The target is a PepSY domain-containing protein from Thermoplasma, possibly a single domain of it.

Target sequence: MERDEAISKITDDLKKRYSDLKFIGADSLKHDDTLKEYSIIVKYKVRNEDRATVYYFDESGKILRHFNL

Starting nanobody, numbered sequentially along its chain: QVQLVESGGGSVQAGGSLRLSCAASGNTSSIGTMGWFRQGPGKEREGVASILRTHGYPYYTDSVKGRFTISQDNAKNTIYLQMNSLKPEDTAMYFCAGSLPGLFGGLRPGLYTYWGRGTQVTVSS

Predicted structure:
């Protein structure tokens, strides 16, 4: 999975929950060989509040879980 | 299967500094987040700082922001807590903790599986 693919999927997922989402940026897409998973941190604004969330994907690019940081 | 060993605790006067270390051994690939917790006399255990190891993302409780710095050396499977401008209210037993892989434990002790024995920090006025 590519970084831009991950960001696109995360942005779509976040927009389902927040109508006023403003994307700020993301860190590097990481791969964990033990879990066979990708992860990336995204930063964004909701109602003028800064937020960061880590998303996890399987190797097919399906969102597994996410955590607000 | 995972062991966490803290070091660097001690006694210091207010305004002083200490640096805690926590070395992880065993199956360290089974650790997602590592962090520092503390328990003062008559208080509940509270989160101090944590780091999401894969991304190097630090998180701090408000009362230590600007004074404490968490860092990691992944080659040594070790995290550190640099504690500056120490206050008497920082007096506590400090514990290192680790979560399962693929989790963000933050400052919530219930999300941590592995625990060290603790190291005492005493700050005198």
């Amino acid at each position: 999975m590519e970084r831009d693919e991950a960001i696109s999927k995360i942005t779509d997922d976040l927009k389902k929950r927040y109508s006023d989402l403003k994307f700020i940026g993301a860190d590097s897409l990481k791969h964990d060989d033990t879990l066979k998973e990708y992860s990336i941190i995204v930063k964004y604004k909701v109602r003028n509040e800064d937020r960061a969330t880590v998303y996890y994907f399987d190797e097919s690019g399906k969102i597994l879980r996410h955590f607000n940081l | 299967q995972v062991q966490l060993v803290e070091s660097g605790g001690g006694s210091v006067q207010a305004g002083g500094s200490l640096r805690l270390s926590c070395a992880a051994s065993g199956n360290t690939s089974s650790i997602g987040t590592m962090g520092w917790f503390r328990q003062g006399p008559g208080k509940e255990r509270e989160g101090v700082a944590s780091i999401l190891r894969t991304h190097g993302y630090p998180y701090y409780t408000d009362s230590v922001k600007g004074r404490f710095t968490i860092s990691q050396d992944n080659a040594k499977n070790t995290i550190y807590l640099q504690m500056n401008s120490l206050k008497p209210e920082d007096t506590a037993m400090y514990f290192c903790a680790g979560s399962l892989p693929g989790l963000f434990g933050g400052l919530r002790p219930g999300l941590y599986t592995y625990w060290g024995r603790g190291t005492q920090v005493t700050v005198s006025s």

Nothing here has been measured: every structure and outcome is a computed prediction.

## Step 1: position 55

Is the binder's His55Val replacement predicted to improve or spoil binding? It tends to spoil it. In CDR2, His55 hydrogen-bonds to the target's Asp27 and Ser39 and lies against Lys30, Ser39, Ile40 and Ile41. The smaller valine reaches only Ser39, Ile41 and Val54, and the binder shifts. New contacts, including a salt bridge from its Arg53 to the target's Asp32, apparently cannot offset those lost here and at binder positions 52, 101 and 102.

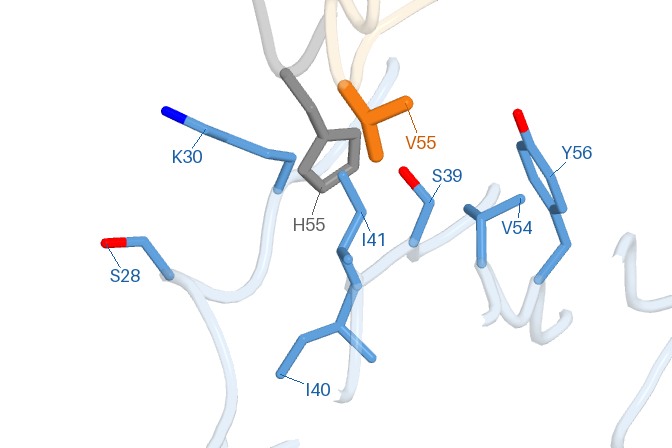
His55Val near Lys30, Ser39 and Ile41, with the old side chain gray, the new one orange and target residues blue. Throughout, dashed lines are the polar contacts of just the one model drawn; the text counts only contacts that most of the models share.

## Step 2: position 102

Would Gly102Leu tighten or loosen the modelled grip? Loosen it greatly. The backbone of Gly102, in CDR3, hydrogen-bonds to the target's Arg65, whereas the leucine variant finds no reliable placement. Glycine takes little room and bends freely, which may let the loop approach this closely.

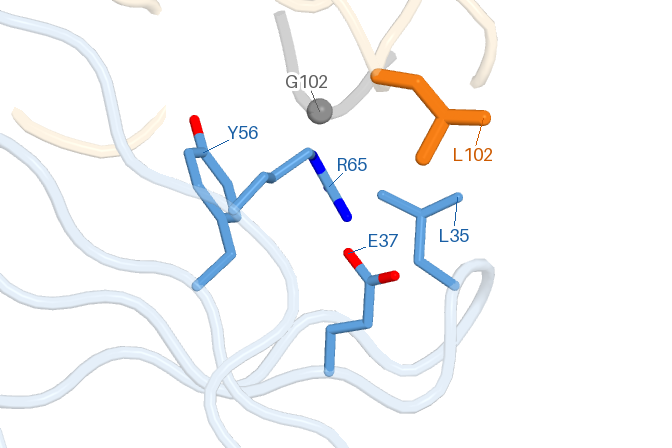
Gly102Leu, overlaid on the earlier pose, near the target's Leu35, Tyr56 and Arg65.

## Step 3: positions 57, 59 and 104

How does Tyr57Lys/Tyr59Lys/Phe104Ile compare with the current lead, still the starting design, in predicted affinity? It falls far short. Tyr57 covers the target's Ile41 and Leu69, Tyr59 grazes Leu69, and Phe104 rests on Phe67 and Leu69. Without these rings, the binder's position becomes uncertain. Lysines may suit this greasy surface poorly, but no single replacement can be blamed.

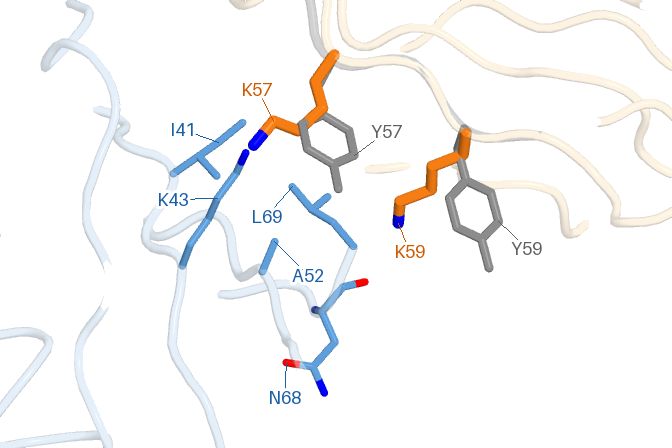
Tyr57Lys/Tyr59Lys, overlaid on the earlier pose, near the target's Ile41, Lys43 and Leu69.

## Step 4: positions 29, 57 and 102

Does Ser29Thr/Tyr57Arg/Gly102Pro help or harm computed binding? It harms it severely, leaving no dependable pose. Ser29, in CDR1, only brushes the target's Thr34, so the other replacements are likelier causes. Arginine brings charge to the nonpolar Ile41 and Leu69, while proline stiffens the backbone that bonds to Arg65.

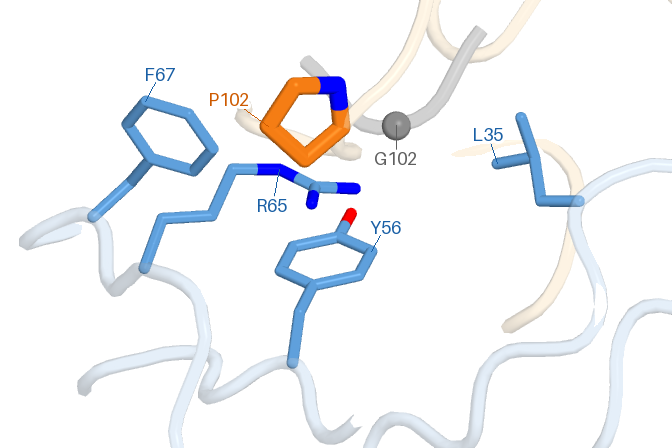
Gly102Pro, overlaid on the earlier pose, near the target's Arg65 and Phe67.

## Step 5: position 104

Should we expect a firmer or weaker hold from Phe104Tyr? A firmer one, and this variant becomes the current lead. Both rings sit against the target's Phe67 and Leu69. Tyrosine adds a hydroxyl, but no new hydrogen bond appears, so the contacts leave the gain unexplained.

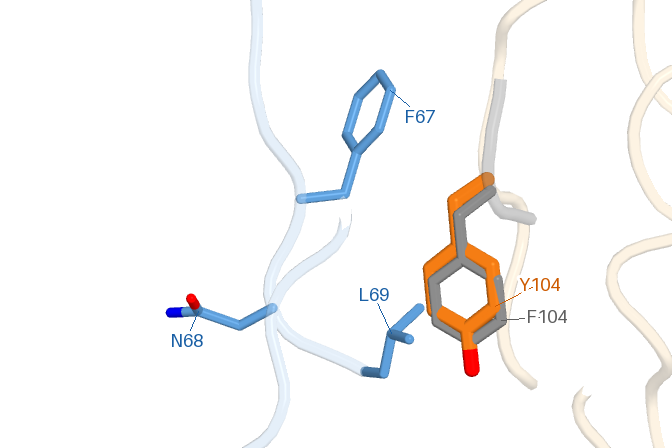
Phe104Tyr beside the target's Phe67, Asn68 and Leu69.

## Step 6: positions 54, 55 and 103

Where does the predicted affinity of Thr54Gly/His55Thr/Leu103Val stand against the current lead? Far below it, with no trustworthy pose. Thr54 lightly touches the target's Lys30 and Ser39, as Leu103 does Phe67, while His55 is extensively engaged. Every side chain shrinks, and losing the histidine ring may matter most, although this step cannot isolate it.

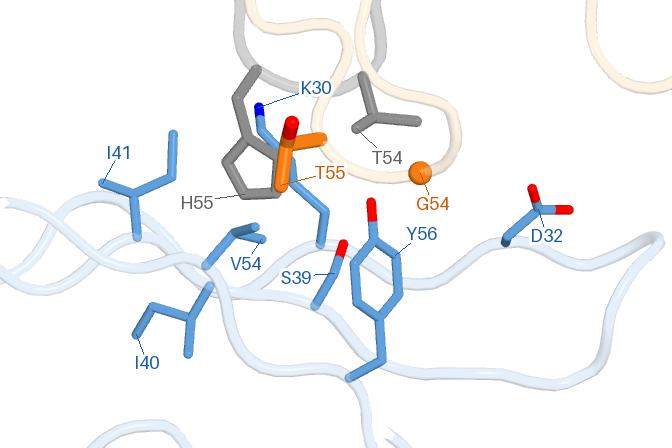
Thr54Gly/His55Thr near the target's Lys30, Ser39 and Ile41.

## Step 7: positions 29, 101 and 102

Is Ser29Thr/Pro101Ser/Gly102Leu likely to improve or spoil modelled binding? It spoils it badly. Thr29 keeps no lasting contact, and Ser101 gives up proline's hold on the target's Leu35. Leu102 leans against Arg65 without the backbone hydrogen bond. The binder's Thr54 gains a hydrogen bond to the target's Tyr56, seemingly too little compensation. Step 2 suggests that Gly102Leu alone could account for the drop.

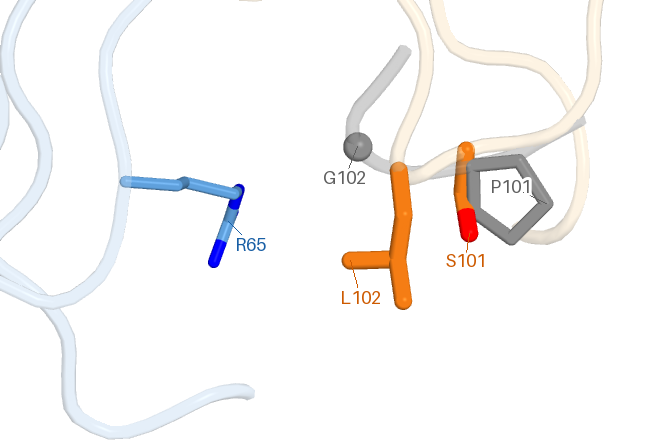
Pro101Ser/Gly102Leu near the target's Arg65, with the old binder overlaid on the new pose.

## Step 8: positions 102, 104 and 109

Would Gly102Ser/Tyr104His/Pro109Val tighten or loosen the predicted grip? Loosen it sharply. Ser102 merely skims the target's Arg65 and Phe67, and the backbone hydrogen bond is gone. His104 still meets Phe67 and Leu69, the binder's Tyr59 settles onto Leu69, and position 109 has no stable contact either way. Even serine may be too much at 102, though the more polar ring at 104 could share the blame.

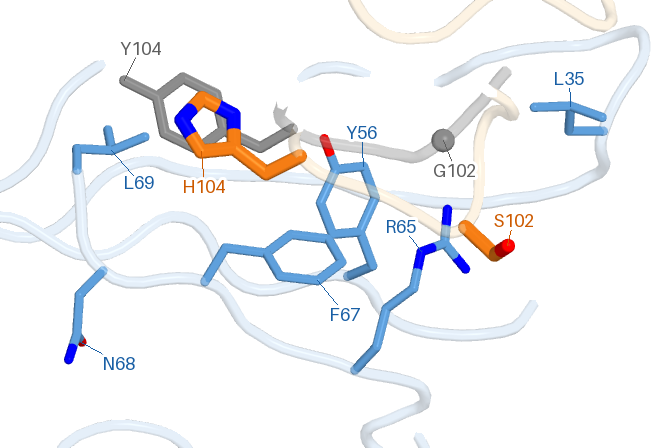
Gly102Ser/Tyr104His near the target's Arg65, Phe67 and Leu69.

## Step 9: position 52

How does Leu52Arg compare with the current lead in computed affinity? It trails by a wide margin. The binder's Leu52 nestles against the target's Val54, and with arginine no convincing complex emerges. A long, charged side chain probably fits poorly at this nonpolar contact.

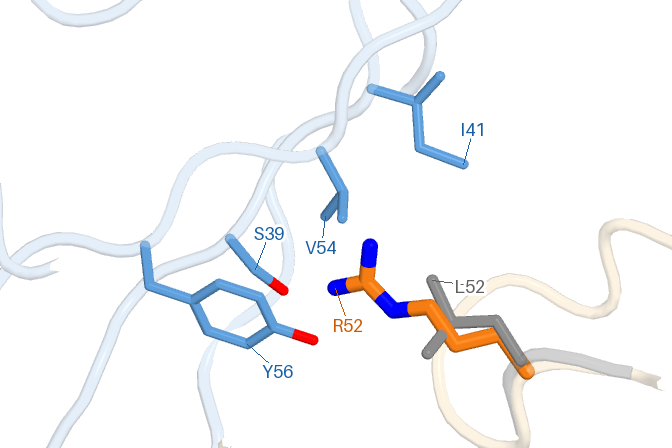
Leu52Arg, overlaid on the earlier pose, near the target's Ile41, Val54 and Tyr56.

## Step 10: position 55

Is His55Met expected to benefit or damage binding? It damages it heavily, and the pose becomes unreliable. Methionine has similar bulk to histidine but is flexible, and it may lack the flat shape that fits against the target's Lys30 and the strand from Ser39 to Ile41.

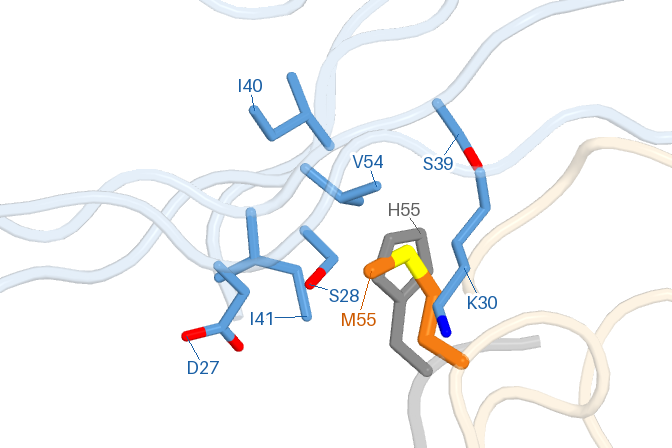
His55Met near the target's Asp27, Lys30, Ser39 and Ile41.

## Step 11: position 55

Would His55Phe strengthen or weaken the modelled hold? Probably neither, so histidine stays. Phenylalanine forgoes the hydrogen bonds but lies against the target's Asp27, Lys30, Ser39, Ile40 and Ile41, and the binder's Thr54 closes onto Lys30. Set beside valine and methionine, this suggests that a flat ring matters more here than hydrogen bonding.

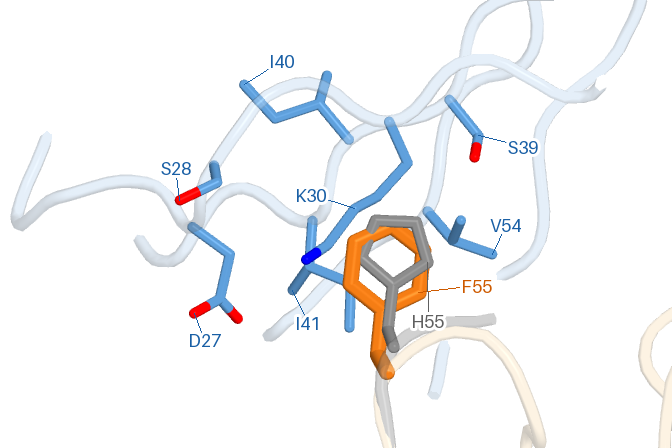
His55Phe near the target's Asp27, Lys30, Ser39 and Ile41.

## Step 12: positions 100, 101 and 109

How does Leu100Pro/Pro101Arg/Pro109Leu fare in predicted affinity? It outperforms the current lead and takes its place, with all three replacements kept. Where Pro101 reached only the target's Leu35, arginine also lies along Thr34 and forms a salt bridge with Asp32. The binder's Leu103 now rests on the target's Phe67 too. The charge pairing is an appealing explanation, but positions 100 and 109, though lacking stable target contacts, could contribute by shaping CDR3.

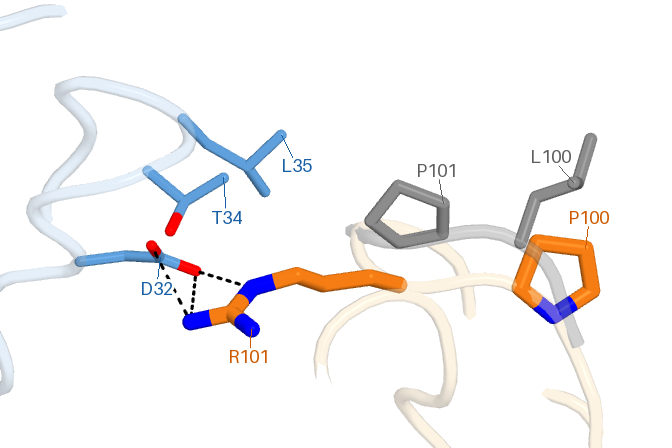
Leu100Pro/Pro101Arg near the target's Asp32, Thr34 and Leu35.

## Step 13: position 104

Does Tyr104Met improve or spoil computed binding? It spoils it markedly. Methionine keeps the target's Phe67 but misses Leu69. Elsewhere, the binder's Leu52 and Leu103 lose contact with the target's Val54 and Phe67, respectively. Tyrosine's broad ring may help seat the neighbouring parts of the interface.

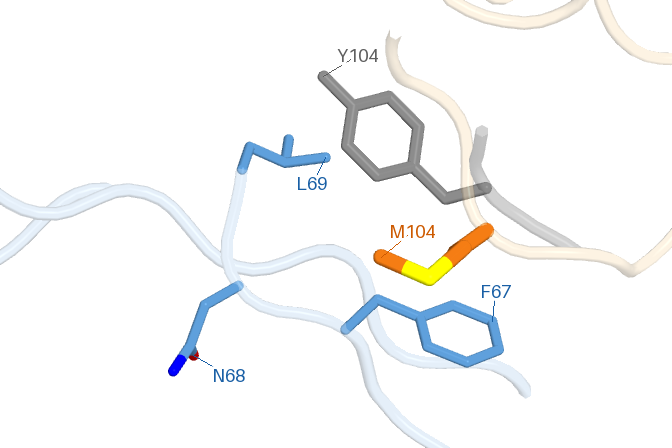
Tyr104Met beside the target's Phe67 and Leu69.

## Step 14: position 54

Would Thr54Leu tighten or loosen the predicted grip? Tighten it, giving a new current lead. Threonine hardly reaches the target's Lys30, whereas leucine lies against it, plausibly using the nonpolar stretch of the lysine side chain. The binder's Arg101 also fits more closely against the target's Asp32. The gain comes even though His55 loses its hydrogen bond to the target's Asp27.

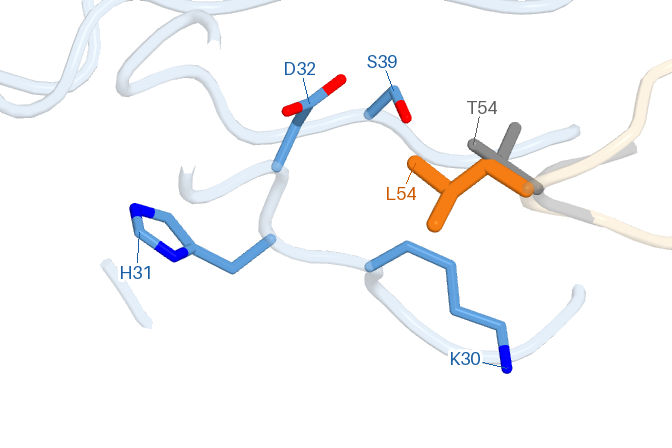
Thr54Leu near the target's Lys30, Asp32 and Ser39.

## Step 15: position 104

How does Tyr104Phe compare with the current lead in modelled affinity? It falls short. Contacts with the target's Phe67 and Leu69 persist, so they again offer no explanation, but the preference for tyrosine agrees with step 5.

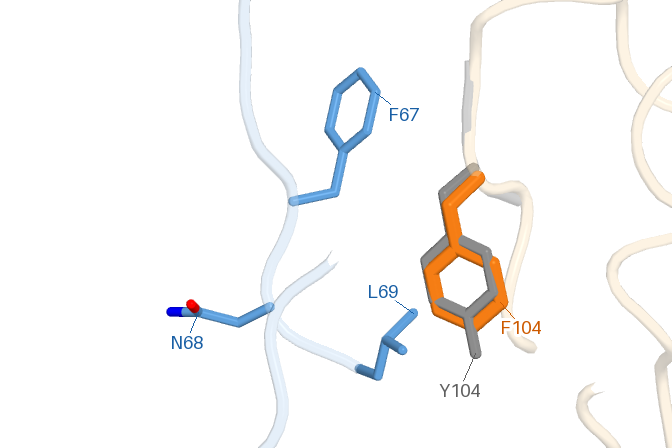
Tyr104Phe beside the target's Phe67, Asn68 and Leu69.

## Step 16: position 101

Is Arg101Lys predicted to help or harm binding? It seems to do neither, and arginine remains. Lysine preserves the salt bridge to the target's Asp32 and the contact with Leu35, and it hydrogen-bonds to Thr34, although the binder's Leu103 eases away from the target's Phe67. Either long, positive side chain appears to serve.

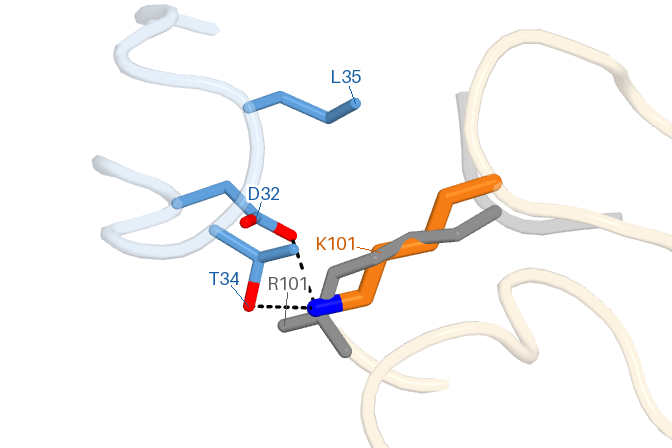
Arg101Lys near the target's Asp32, Thr34 and Leu35.

## Step 17: positions 101, 103 and 104

Would Arg101Lys/Leu103Ile/Tyr104Arg firm up or relax the computed grip? Likely neither, so the current lead stands. Lys101 pairs with the target's Asp32 as before, Ile103 only grazes Phe67, and Arg104 lies on Phe67 without reaching Leu69. The tolerance is surprising after methionine at 104. Arginine's flat, charged tip may stand in for a ring against Phe67, but the accompanying replacements leave this uncertain.

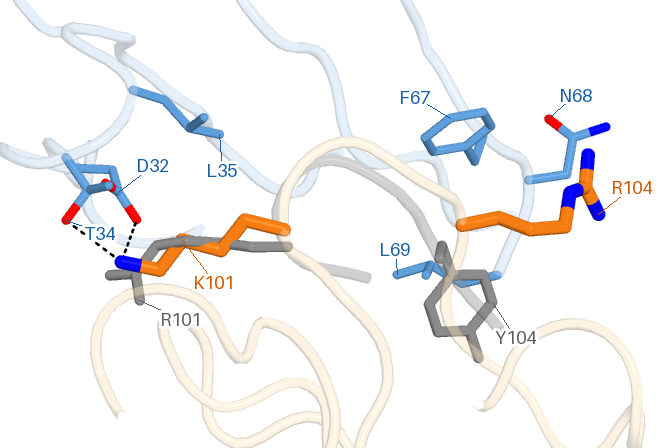
Arg101Lys/Tyr104Arg near the target's Asp32, Leu35, Phe67 and Leu69.

## Step 18: position 57

How does Tyr57Phe measure up in predicted affinity? It closely matches the current lead, which keeps its tyrosine. Either ring covers the target's Ile41 and Leu69, so the hydroxyl appears dispensable here, unlike at binder position 104.

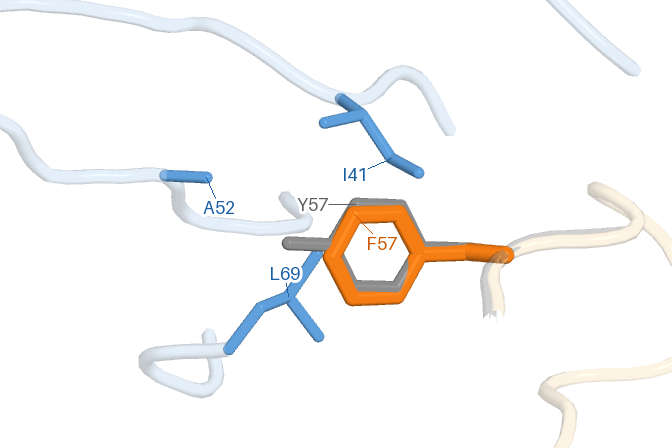
Tyr57Phe beside the target's Ile41, Ala52 and Leu69.

## Step 19: positions 100, 101 and 104

Is Pro100Leu/Arg101Pro/Tyr104Phe expected to improve or spoil binding? It tends to spoil it. Pro101 retains the target's Leu35 but loses Thr34 and the Asp32 salt bridge. Phe104 still meets Phe67 and Leu69, and position 100 remains without a stable contact. Because Tyr104Phe is unfavorable by itself, this step cannot establish what the salt bridge is worth.

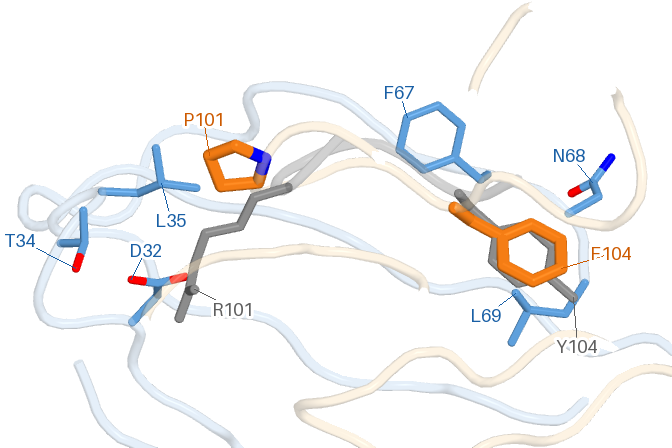
Arg101Pro/Tyr104Phe near the target's Asp32, Leu35, Phe67 and Leu69.

## What the target wants

The best design overall comes from step 14 and carries Thr54Leu/Leu100Pro/Pro101Arg/Phe104Tyr/Pro109Leu. Its interface is modelled with confidence, and it is predicted to bind far better than the starting nanobody.

Final sequence: QVQLVESGGGSVQAGGSLRLSCAASGNTSSIGTMGWFRQGPGKEREGVASILRLHGYPYYTDSVKGRFTISQDNAKNTIYLQMNSLKPEDTAMYFCAGSPRGLYGGLRLGLYTYWGRGTQVTVSS

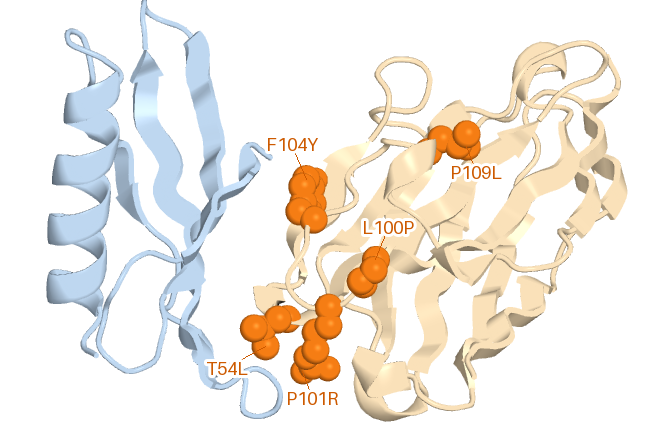
The final complex, with the target pale blue, the binder pale orange and side chains that differ from the start as orange spheres.

In CDR2, the predictions favor leucine at 54 against the target's Lys30, a flat histidine or phenylalanine ring at 55 over Ser39 to Ile41, and tyrosine or phenylalanine at 57 on Ile41 and Leu69, with the binder's Tyr59 alongside.

In CDR3, they favor arginine or lysine at 101 facing the target's Asp32, and glycine at 102 for the backbone hydrogen bond to Arg65. Leucine at 103 rests on the target's Phe67, and tyrosine at 104 spans Phe67 and Leu69. The binder's Pro100 and Leu109 arrive together with Arg101, so their separate value is unknown.

The predictions argue against arginine at binder position 52, valine or methionine at 55, leucine at 102 and methionine at 104. Other replacements of Gly102 and positive charge at 57 also look unfavorable, though that evidence comes only from combined changes.